A single tryptophan occurs in the target, an esterase from Paenibacillaceae. It lies in a helix, at a site that also draws on other helices, a strand and several loops. The binder was an antibody Fv. Nothing here was made or tested: structures and binding outcomes alike were computed.

Target: MSNSFEELAEQAQATFWGYVGFELEQLSEASATISLQLQPHHLNLLGIVHGGVFMTMLDNAMGLVIMHDPTLRAVTATMNTYFLTNISKGTIYCKAELLHRTKRTITMTASIYDDSNERLAYASGSYRLLT

Starting design: VH: QVQLVQSGAEVKKPGSSVKVSCKASGGSLSGVIISWVRQAPGQGLEWMGGILSTFDVINYAQKFQGRVTITADESTSTAYMELSSLRSEDTAVYYCARQLFLFGAIIAMDIWGQGTMVTVSS VL: DIQMTQSPSTLSASVGDRVTITCRASQSIDDELAWYQQKPGKAPKLLIYKASKLASGVPSRFSGSGSGTEFTLTISSLQPDDFATYYCQQYKKTPYTFGGGTKVEIK

The predicted pose of the binder on its target:
């Protein structure tokens, strides 16, 4: 019996991240990109992507930029989301970027794009550094 | 920026043990796998094992099972690799490397230590 | 264990050449493959992960492709800084095995 890295990775996929189906595409000090292959359970009754999926994707991408530095502790102060274009199928990509950092705050932006690089949603976020 | 800083070179006798340290400077061991990779002179890279200390998970390559012990101390952000029953064939540079573990995704080794030369000779 | 077979073992090239290095896995590793660059006396440096994703700070002349069992690293126009040894590595299943390396030398 072993508790392997692969077994642990499978257990982590049973969390909300894995339940939605996000995948990490790129991560650096100042940016993160995640993706989602759209499935029927991501859609609302009108057959387009649920706004909550977009909001979760934007939030997780921005959170990854912060989590890349494990010495940072931060809480979300605000997040403003703009829903620009509907979509129902294909793969969507969210890129989060650090815009500005002060002693006490981190300001971030994130956008969601389709396969054709058309912008579907946008958010700005402000995070307060705790220590 | 995170850096991995390893302990200095060692000269050892056959049959002894060596313990190499790997300190994460400017970061922590939380949420990362620290892997150990060795390279004999003029040879390729060989994965020995790794530790994800956040979840107390340790994996060893079967070749080294029973001779290698990998540990970590999160309070000092330091991982250790101990290789026992040293032989001349264990002469190599030993690297530690970081792999991010995020939401069930294991990332390739994005940050490497500078390496620690271990020489085993009579 | 998953065997990684890398070819060629040595490659002679000139600045400006297009260089292609291949890596074959003994079983499917999906896209969980990395490419590393190593210069003498230095630690390896990550170039490509997830078969095709460029690591932070890596020049765009480097690219990766493939999935399953066959993978390729391409340098579109070789630069003086690119003379080094290149390794592929699978990270789908422990032990995380490396290819034997490809030394890219000046012609």
């Amino acid at each position: 019996m072993s508790n392997s890295f692969e077994e642990l990775a499978e257990q982590a996929q049973a969390t909300f991240w894995g339940y939605v189906g996000f995948e990490l595409e790129q991560l650096s000090e100042a940016s993160a990109t995640i993706s989602l292959q759209l499935q029927p359970h991501h859609l609302n009754l009108l057959g387009i992507v649920h706004g909550g999926v977009f909001m979760t994707m934007l939030d997780n991408a921005m959170g990854l930029v912060i989590m890349h530095d494990p010495t940072l502790r931060a809480v979300t102060a605000t997040m403003n989301t703009y829903f620009l274009t509907n979509i129902s199928k294909g793969t969507i990509y969210c890129k989060a970027e650090l815009l500005h950092r002060t002693k006490r705050t981190i300001t971030m932006t994130a956008s969601i794009y389709d396969d054709s690089n058309e912008r579907l949603a946008y958010a700005s976020g402000s995070y307060r550094l705790l220590t | 920026q995170v850096q991995l800083v390893q302990s200095g070179a060692e000269v050892k006798k056959p049959g002894s043990s060596v313990k190499v340290s790997c300190k994460a400077s400017g970061g922590s061991l939380s949420g990362v796998i620290i892997s150990w990779v060795r390279q004999a002179p003029g040879q390729g890279l060989e994965w020995m094992g790794g530790i994800l200390s956040t979840f107390d998970v340790i994996n060893y390559a079967q070749k080294f099972q029973g001779r290698v012990t990998i540990t970590a101390d999160e309070s000092t952000s330091t991982a250790y690799m101990e290789l026992s029953s040293l032989r001349s064939e264990d002469t190599a540079v030993y690297y530690c490397a970081r792999q991010l573990f995020l939401f069930g995704a294991i990332i390739a080794m994005d940050i490497w230590g500078q390496g620690t030369m271990v020489t085993v000779s009579s | 264990d998953i065997q990684m077979t890398q070819s060629p073992s040595t490659l002679s090239a000139s600045v400006g050449d297009r260089v292609t290095i291949t890596c074959r896995a003994s079983q499917s590793i999906d896209d969980e493959l990395a490419w590393y660059q190593q210069k003498p006396g230095k630690a390896p440096k990550l170039l490509i992960y997830k078969a095709s994703k460029l690591a932070s700070g890596v020049p765009s002349r480097f690219s990766g492709s493939g999935s399953g069992t066959e993978f390729t690293l391409t340098i579109s126009s070789l630069q003086p800084d690119d003379f080094a040894t290149y390794y592929c590595q699978q990270y789908k299943k422990t032990p995380y095995t490396f290819g034997g390396g490809t030394k890219v030398e000046i012609k």

HC and LC mark the binder's heavy and light chains, each numbered sequentially; other residues belong to the target. Each variant was built on and compared with the reference, the best design up to that point.

## HC L52I + LC T94S

The starting design had no reliable pose, so the contacts of HC L52 and LC T94 were unknown. The pair strengthened predicted binding and became the reference. HC I52, in CDR-H2, packed against F5 and L8, while LC S94, in CDR-L3, hydrogen-bonded to E6. Both pairings made chemical sense, but their contributions could not be separated.

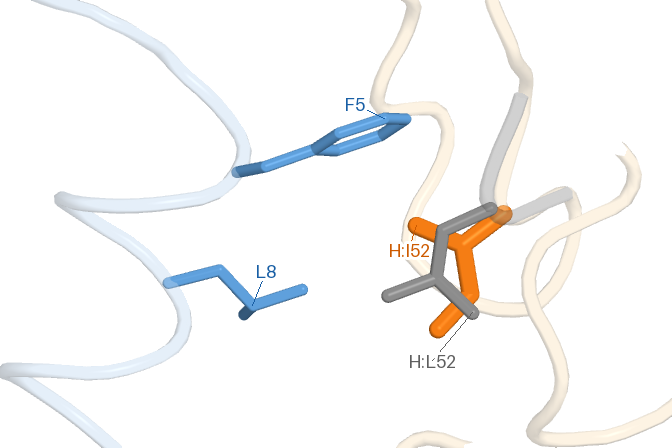
HC L52I beside F5 and L8, with the old side chain gray, the new one orange and target residues blue. Only one of the repeated predictions is pictured each time, with dashes for its possible hydrogen bonds; the text follows the consensus of the predictions, so the two can differ.

## HC F103E + LC S94P

HC F103, in CDR-H3, lay against W17, L64 and M67, its backbone bonded to Q13; LC S94 engaged E6. Under these substitutions, modelled binding was worse. No dependable pose remained. A carboxylate probably suited the hydrophobic patch poorly, and proline had neither a hydroxyl nor a backbone NH to offer E6.

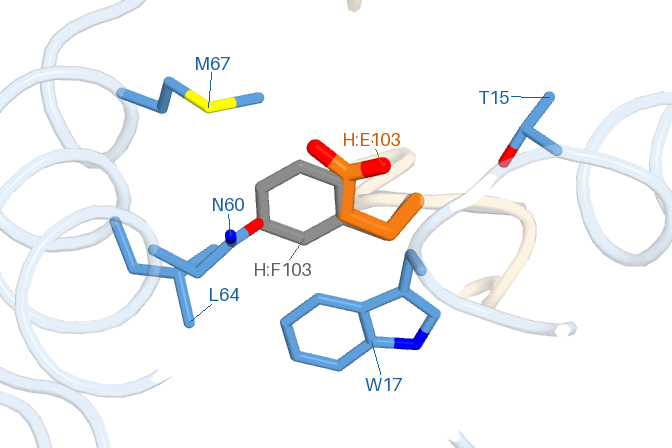
HC F103E with W17, N60, L64 and M67.

## HC F55M + HC I106A

HC F55 rested on L8, and HC I106 on F5. Predicted binding after the two substitutions deteriorated. The pose again became uncertain. A flexible methionine and a small alanine may have supported this nonpolar helix face less well, though either could have been responsible.

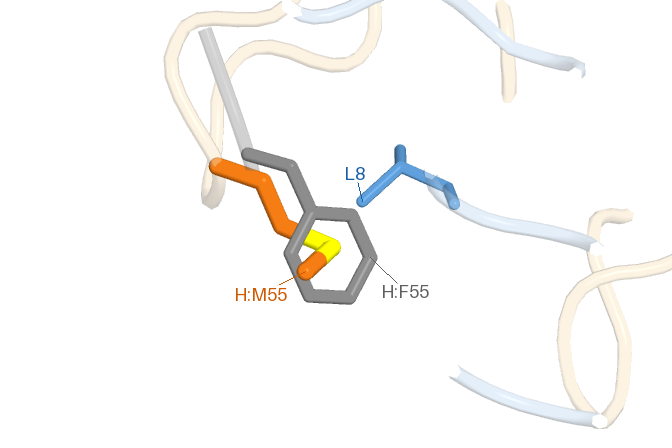
HC F55M next to L8.

## HC F103Y

HC F103 covered W17, L64 and M67. With tyrosine there, the binder was expected to bind more strongly, and this variant became the reference. HC Y103 kept that packing and also touched and hydrogen-bonded to N60. The hydroxyl apparently found a polar partner at the edge of the patch without sacrificing the ring's fit.

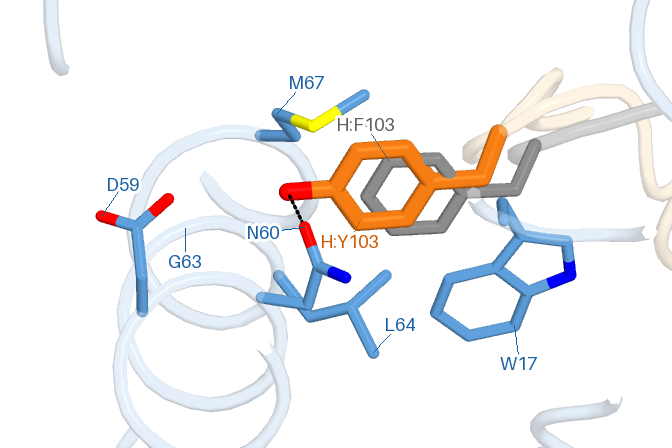
HC F103Y among W17, N60, L64 and M67.

## HC F101Y

HC F101, also in CDR-H3, packed against L8 and A9. Computed affinity after this substitution was reduced. The tyrosine hydrogen-bonded to the backbone of both residues but packed only on L8. Helical backbone groups usually have partners already, so the new bonds may not have repaid the lost packing and the desolvation of a hydroxyl.

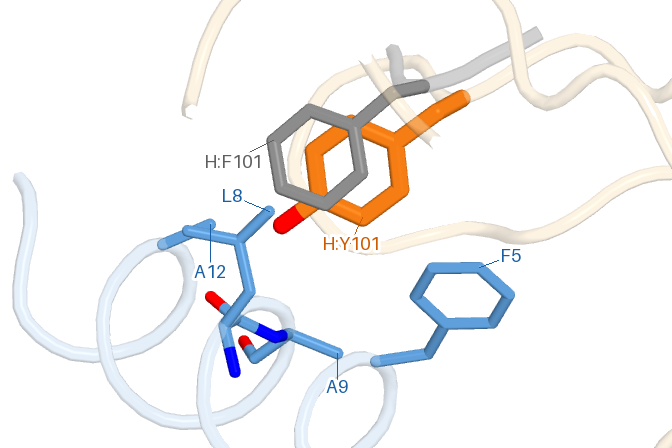
HC F101Y near F5, L8, A9 and A12.

## HC V57T + HC R98K

HC V57 contacted N3, S4 and F5; HC R98 lay against P70 and hydrogen-bonded to the H68 backbone. Together the substitutions weakened predicted binding. Threonine retained only S4 and F5, and lysine merely grazed H68. Lysine preserved the charge, so any cost there probably reflected arginine's reach and flat guanidinium group.

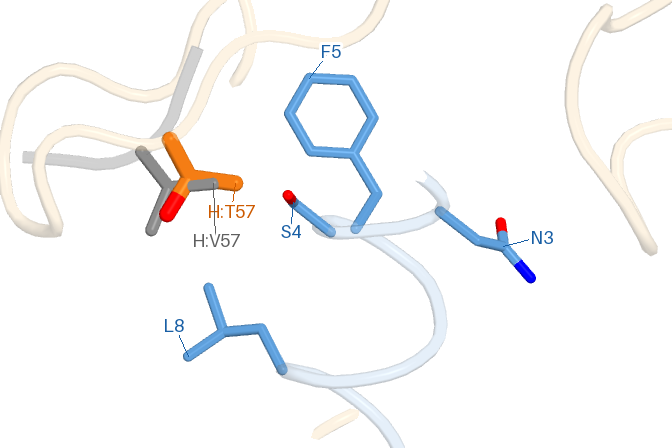
HC V57T alongside N3, S4, F5 and L8.

## HC I106G

HC I106, in CDR-H3, leaned on F5. Under glycine, modelled binding was worse. The position lost steady contact, and other interactions disappeared too: HC R98 with P70, and the hydrogen bonds from HC Y103 to N60 and LC K53 to the E25 backbone. The isoleucine may therefore have braced the loop as well as covering F5.

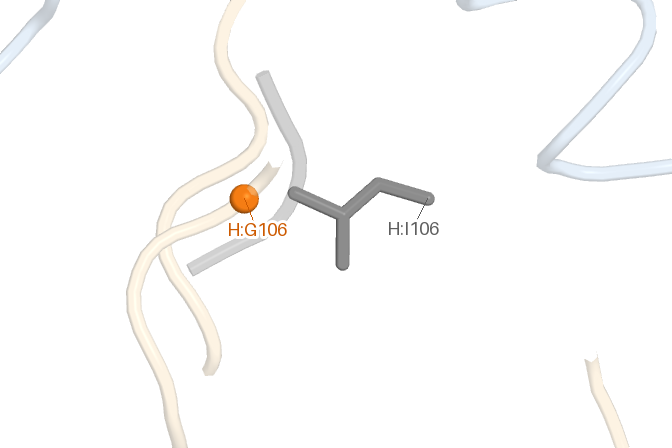
HC I106G, with the old binder laid onto the new pose and no target residue near enough to draw.

## HC G26F + HC D56G

HC G26, in CDR-H1, only brushed T71, and HC D56, in CDR-H2, made no lasting contact. Predicted binding improved, and both substitutions were carried forward. The phenylalanine still only brushed T71, and the glycine held nothing, so contacts did not explain the gain. Removing a negative charge near an acidic site was one possibility.

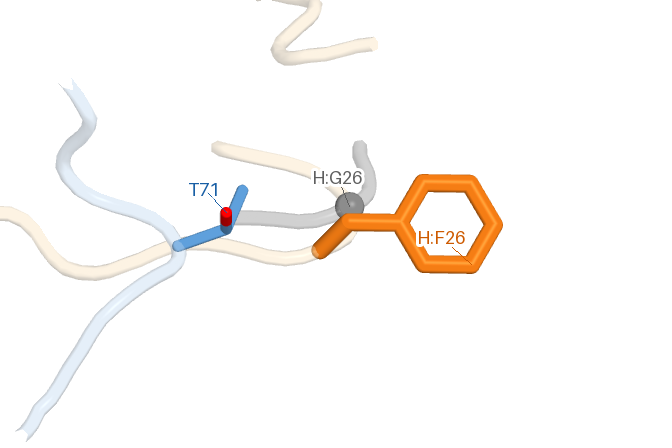
HC G26F beside T71.

## LC E32R + LC S56D

LC E32 had no stable partner, while LC S56, in CDR-L2, lightly touched S28 and E29. So edited, the binder was expected to bind more strongly, giving a new reference. LC R32 remained out of contact. LC D56 packed against S28 and E29 and hydrogen-bonded to the E29 backbone, despite the neighbouring like charge. Elsewhere, HC V57 reached S2 and HC F101 reached A12. Either the added contacts or the charge reversal at LC 32 could have helped.

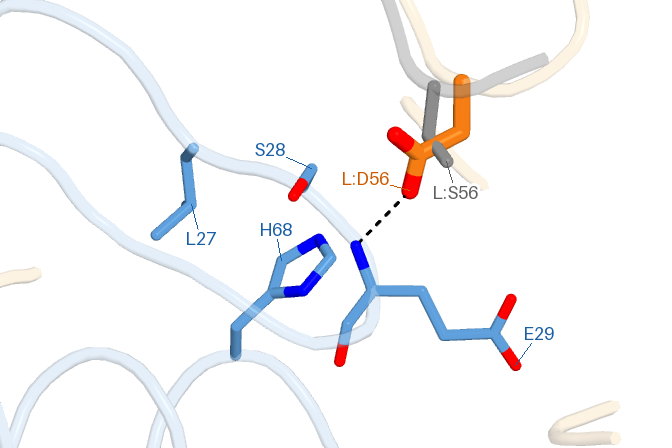
LC S56D with L27, S28, E29 and H68.

## HC I58L + LC Y96I

HC I58 scarcely met N3, whereas LC Y96, in CDR-L3, packed on F5 and hydrogen-bonded to E6. Computed affinity fell. The leucine stayed marginal, LC I96 made no steady contact, and HC N59 lost its bond to the F5 backbone. Losing the tyrosine, which served both an aromatic and an acidic partner, was the likelier cause.

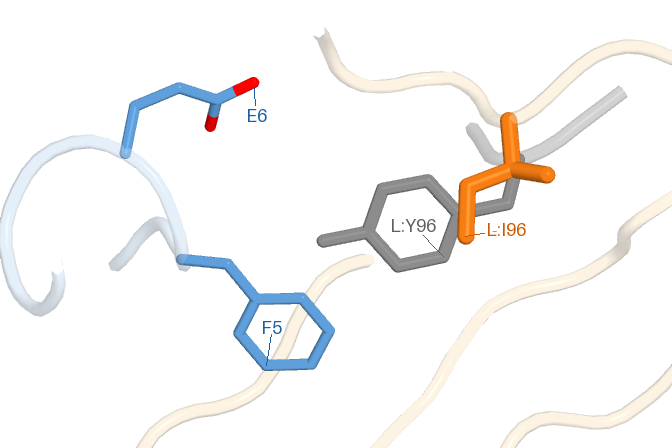
LC Y96I facing F5 and E6.

## HC Y103M + LC Y96P

HC Y103 spanned W17, N60, L64 and M67, with hydrogen bonds to N60 and Q13; LC Y96 held F5 and E6. Replacing both weakened predicted binding. Methionine kept the hydrophobic contacts and bonded to W17 through its backbone, but gave up N60 and Q13. Proline held nothing steadily. Although LC K50 gained E25, three links vanished: HC R98 to H68, HC I106 to F5 and LC S94 to E6. The damage seemed to spread beyond the two sites.

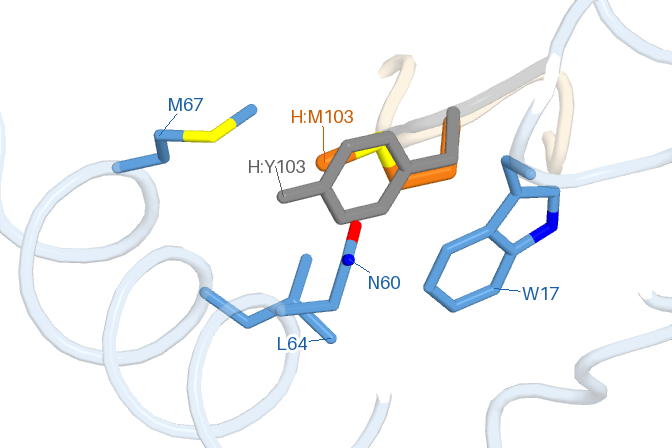
HC Y103M against W17, N60, L64 and M67.

## HC L102F + LC Y49F

HC L102 packed against L64 and M67, and the framework residue LC Y49 hydrogen-bonded to the L27 backbone. Under this pair, modelled binding was far worse. HC F102 kept the same partners, while LC F49, lacking the hydroxyl, packed on L24 instead. HC V57 lost S2, and HC Y103 its backbone bond to Q13. The missing hydroxyl, crowding by the larger ring, or both may have been at fault.

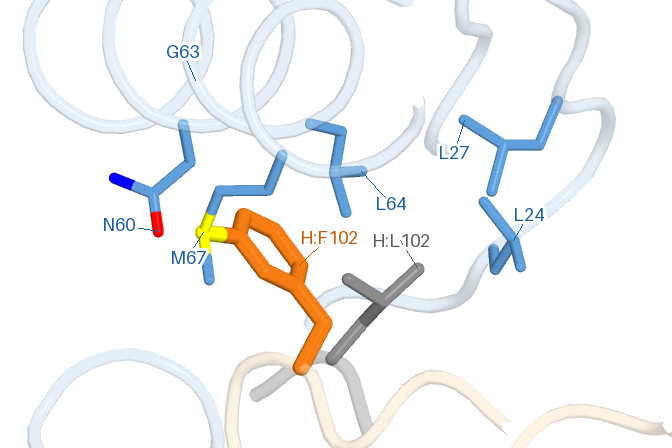
HC L102F amid L24, L27, L64 and M67.

## HC N59Q + HC A105T

HC N59 packed on S4 and F5 and hydrogen-bonded to the backbone of N3 and F5; HC A105 just reached Q13. Predicted binding improved, making this the reference. Glutamine kept everything except the N3 bond, threonine grazed L24, and LC K50 came to rest on E25. These small shifts offered no clear explanation.

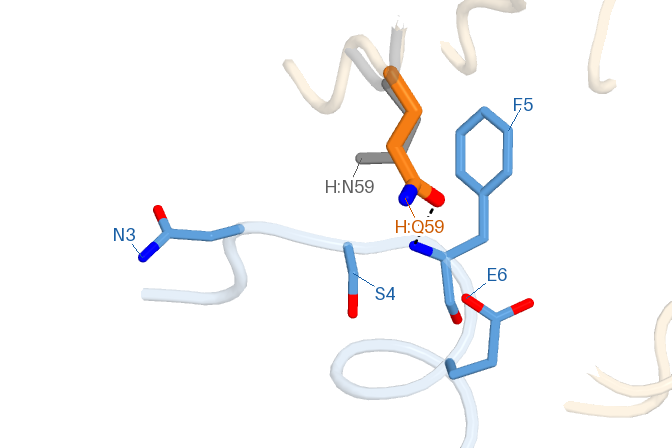
HC N59Q by N3, S4, F5 and E6.

## HC F101A

HC F101 sat against L8 and A9. With alanine in its place, the binder was expected to bind much less strongly. The methyl group made no sustained contact, and a new contact between HC V2 and P70 did not compensate. Together with the tyrosine result, this suggested a need for a large, wholly nonpolar side chain.

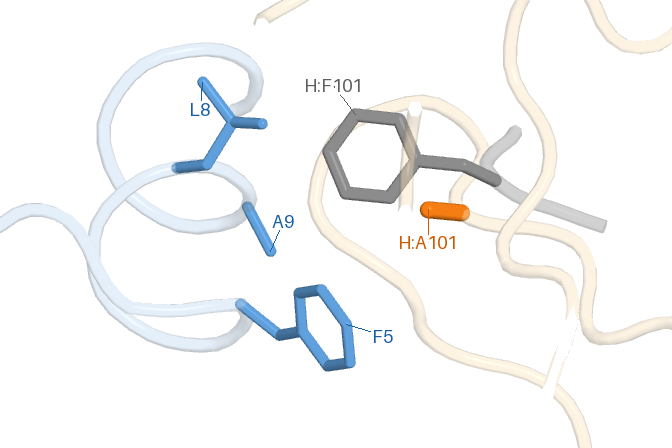
HC F101A near F5, L8 and A9.

## HC Q59N + HC L100Q

HC Q59 contacted S4 and F5, and HC L100 packed on H68. Computed affinity was essentially unchanged, and the reference stood. Asparagine recovered the N3 bond, while HC Q100 kept its packing and hydrogen-bonded to both the side chain and backbone of H68. HC V2 also met P70, and HC L102 met L24. The extra bonds perhaps only replaced those previously made with water.

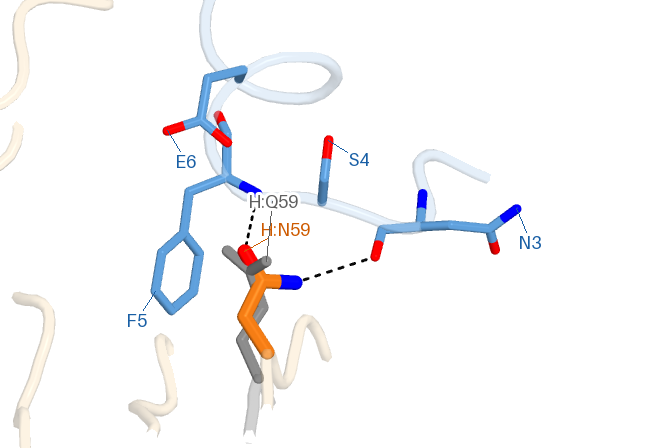
HC Q59N with N3, S4, F5 and E6.

## The resulting design

The best design was the reference established by HC N59Q + HC A105T. It also carried HC G26F + L52I + D56G + F103Y and LC E32R + S56D + T94S. Its modelled interface was well defined, and its predicted binding far exceeded that of the start.

Final design: VH: QVQLVQSGAEVKKPGSSVKVSCKASFGSLSGVIISWVRQAPGQGLEWMGGIISTFGVIQYAQKFQGRVTITADESTSTAYMELSSLRSEDTAVYYCARQLFLYGTIIAMDIWGQGTMVTVSS VL: DIQMTQSPSTLSASVGDRVTITCRASQSIDDRLAWYQQKPGKAPKLLIYKASKLADGVPSRFSGSGSGTEFTLTISSLQPDDFATYYCQQYKKSPYTFGGGTKVEIK

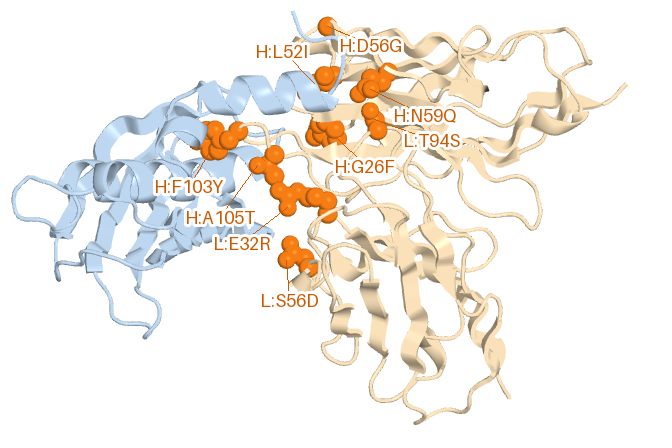
The final complex, with the target pale blue, the binder pale orange and side chains that differ from the start as orange spheres.

## What the target asked of a binder

The predictions favored nonpolar cover for F5, L8 and A9, supplied by HC I33, I52, F55, V57, F101 and I106. Single substitutions supported phenylalanine at HC 101 and isoleucine over glycine at HC 106. The patch of W17, L64 and M67 took HC L102 and Y103. Tyrosine outperformed phenylalanine at HC 103, although its hydrogen bond to N60 was not evident in the final model.

Around these patches, the favored design placed the hydroxyl-bearing LC S94 and Y96 at E6, LC Y49 at the L27 backbone and an amide at HC 59 by the F5 backbone. LC K50 formed a salt bridge with E25, and HC R98 lay on P70. Evidence for these positions came from paired substitutions or contacts alone.

The predictions argued against shrinking the hydrophobic anchors or adding a hydroxyl at HC 101 and, less directly, against a charge at HC 103 or removing the light-chain hydroxyls. Additional hydrogen bonds did not by themselves ensure better predicted binding.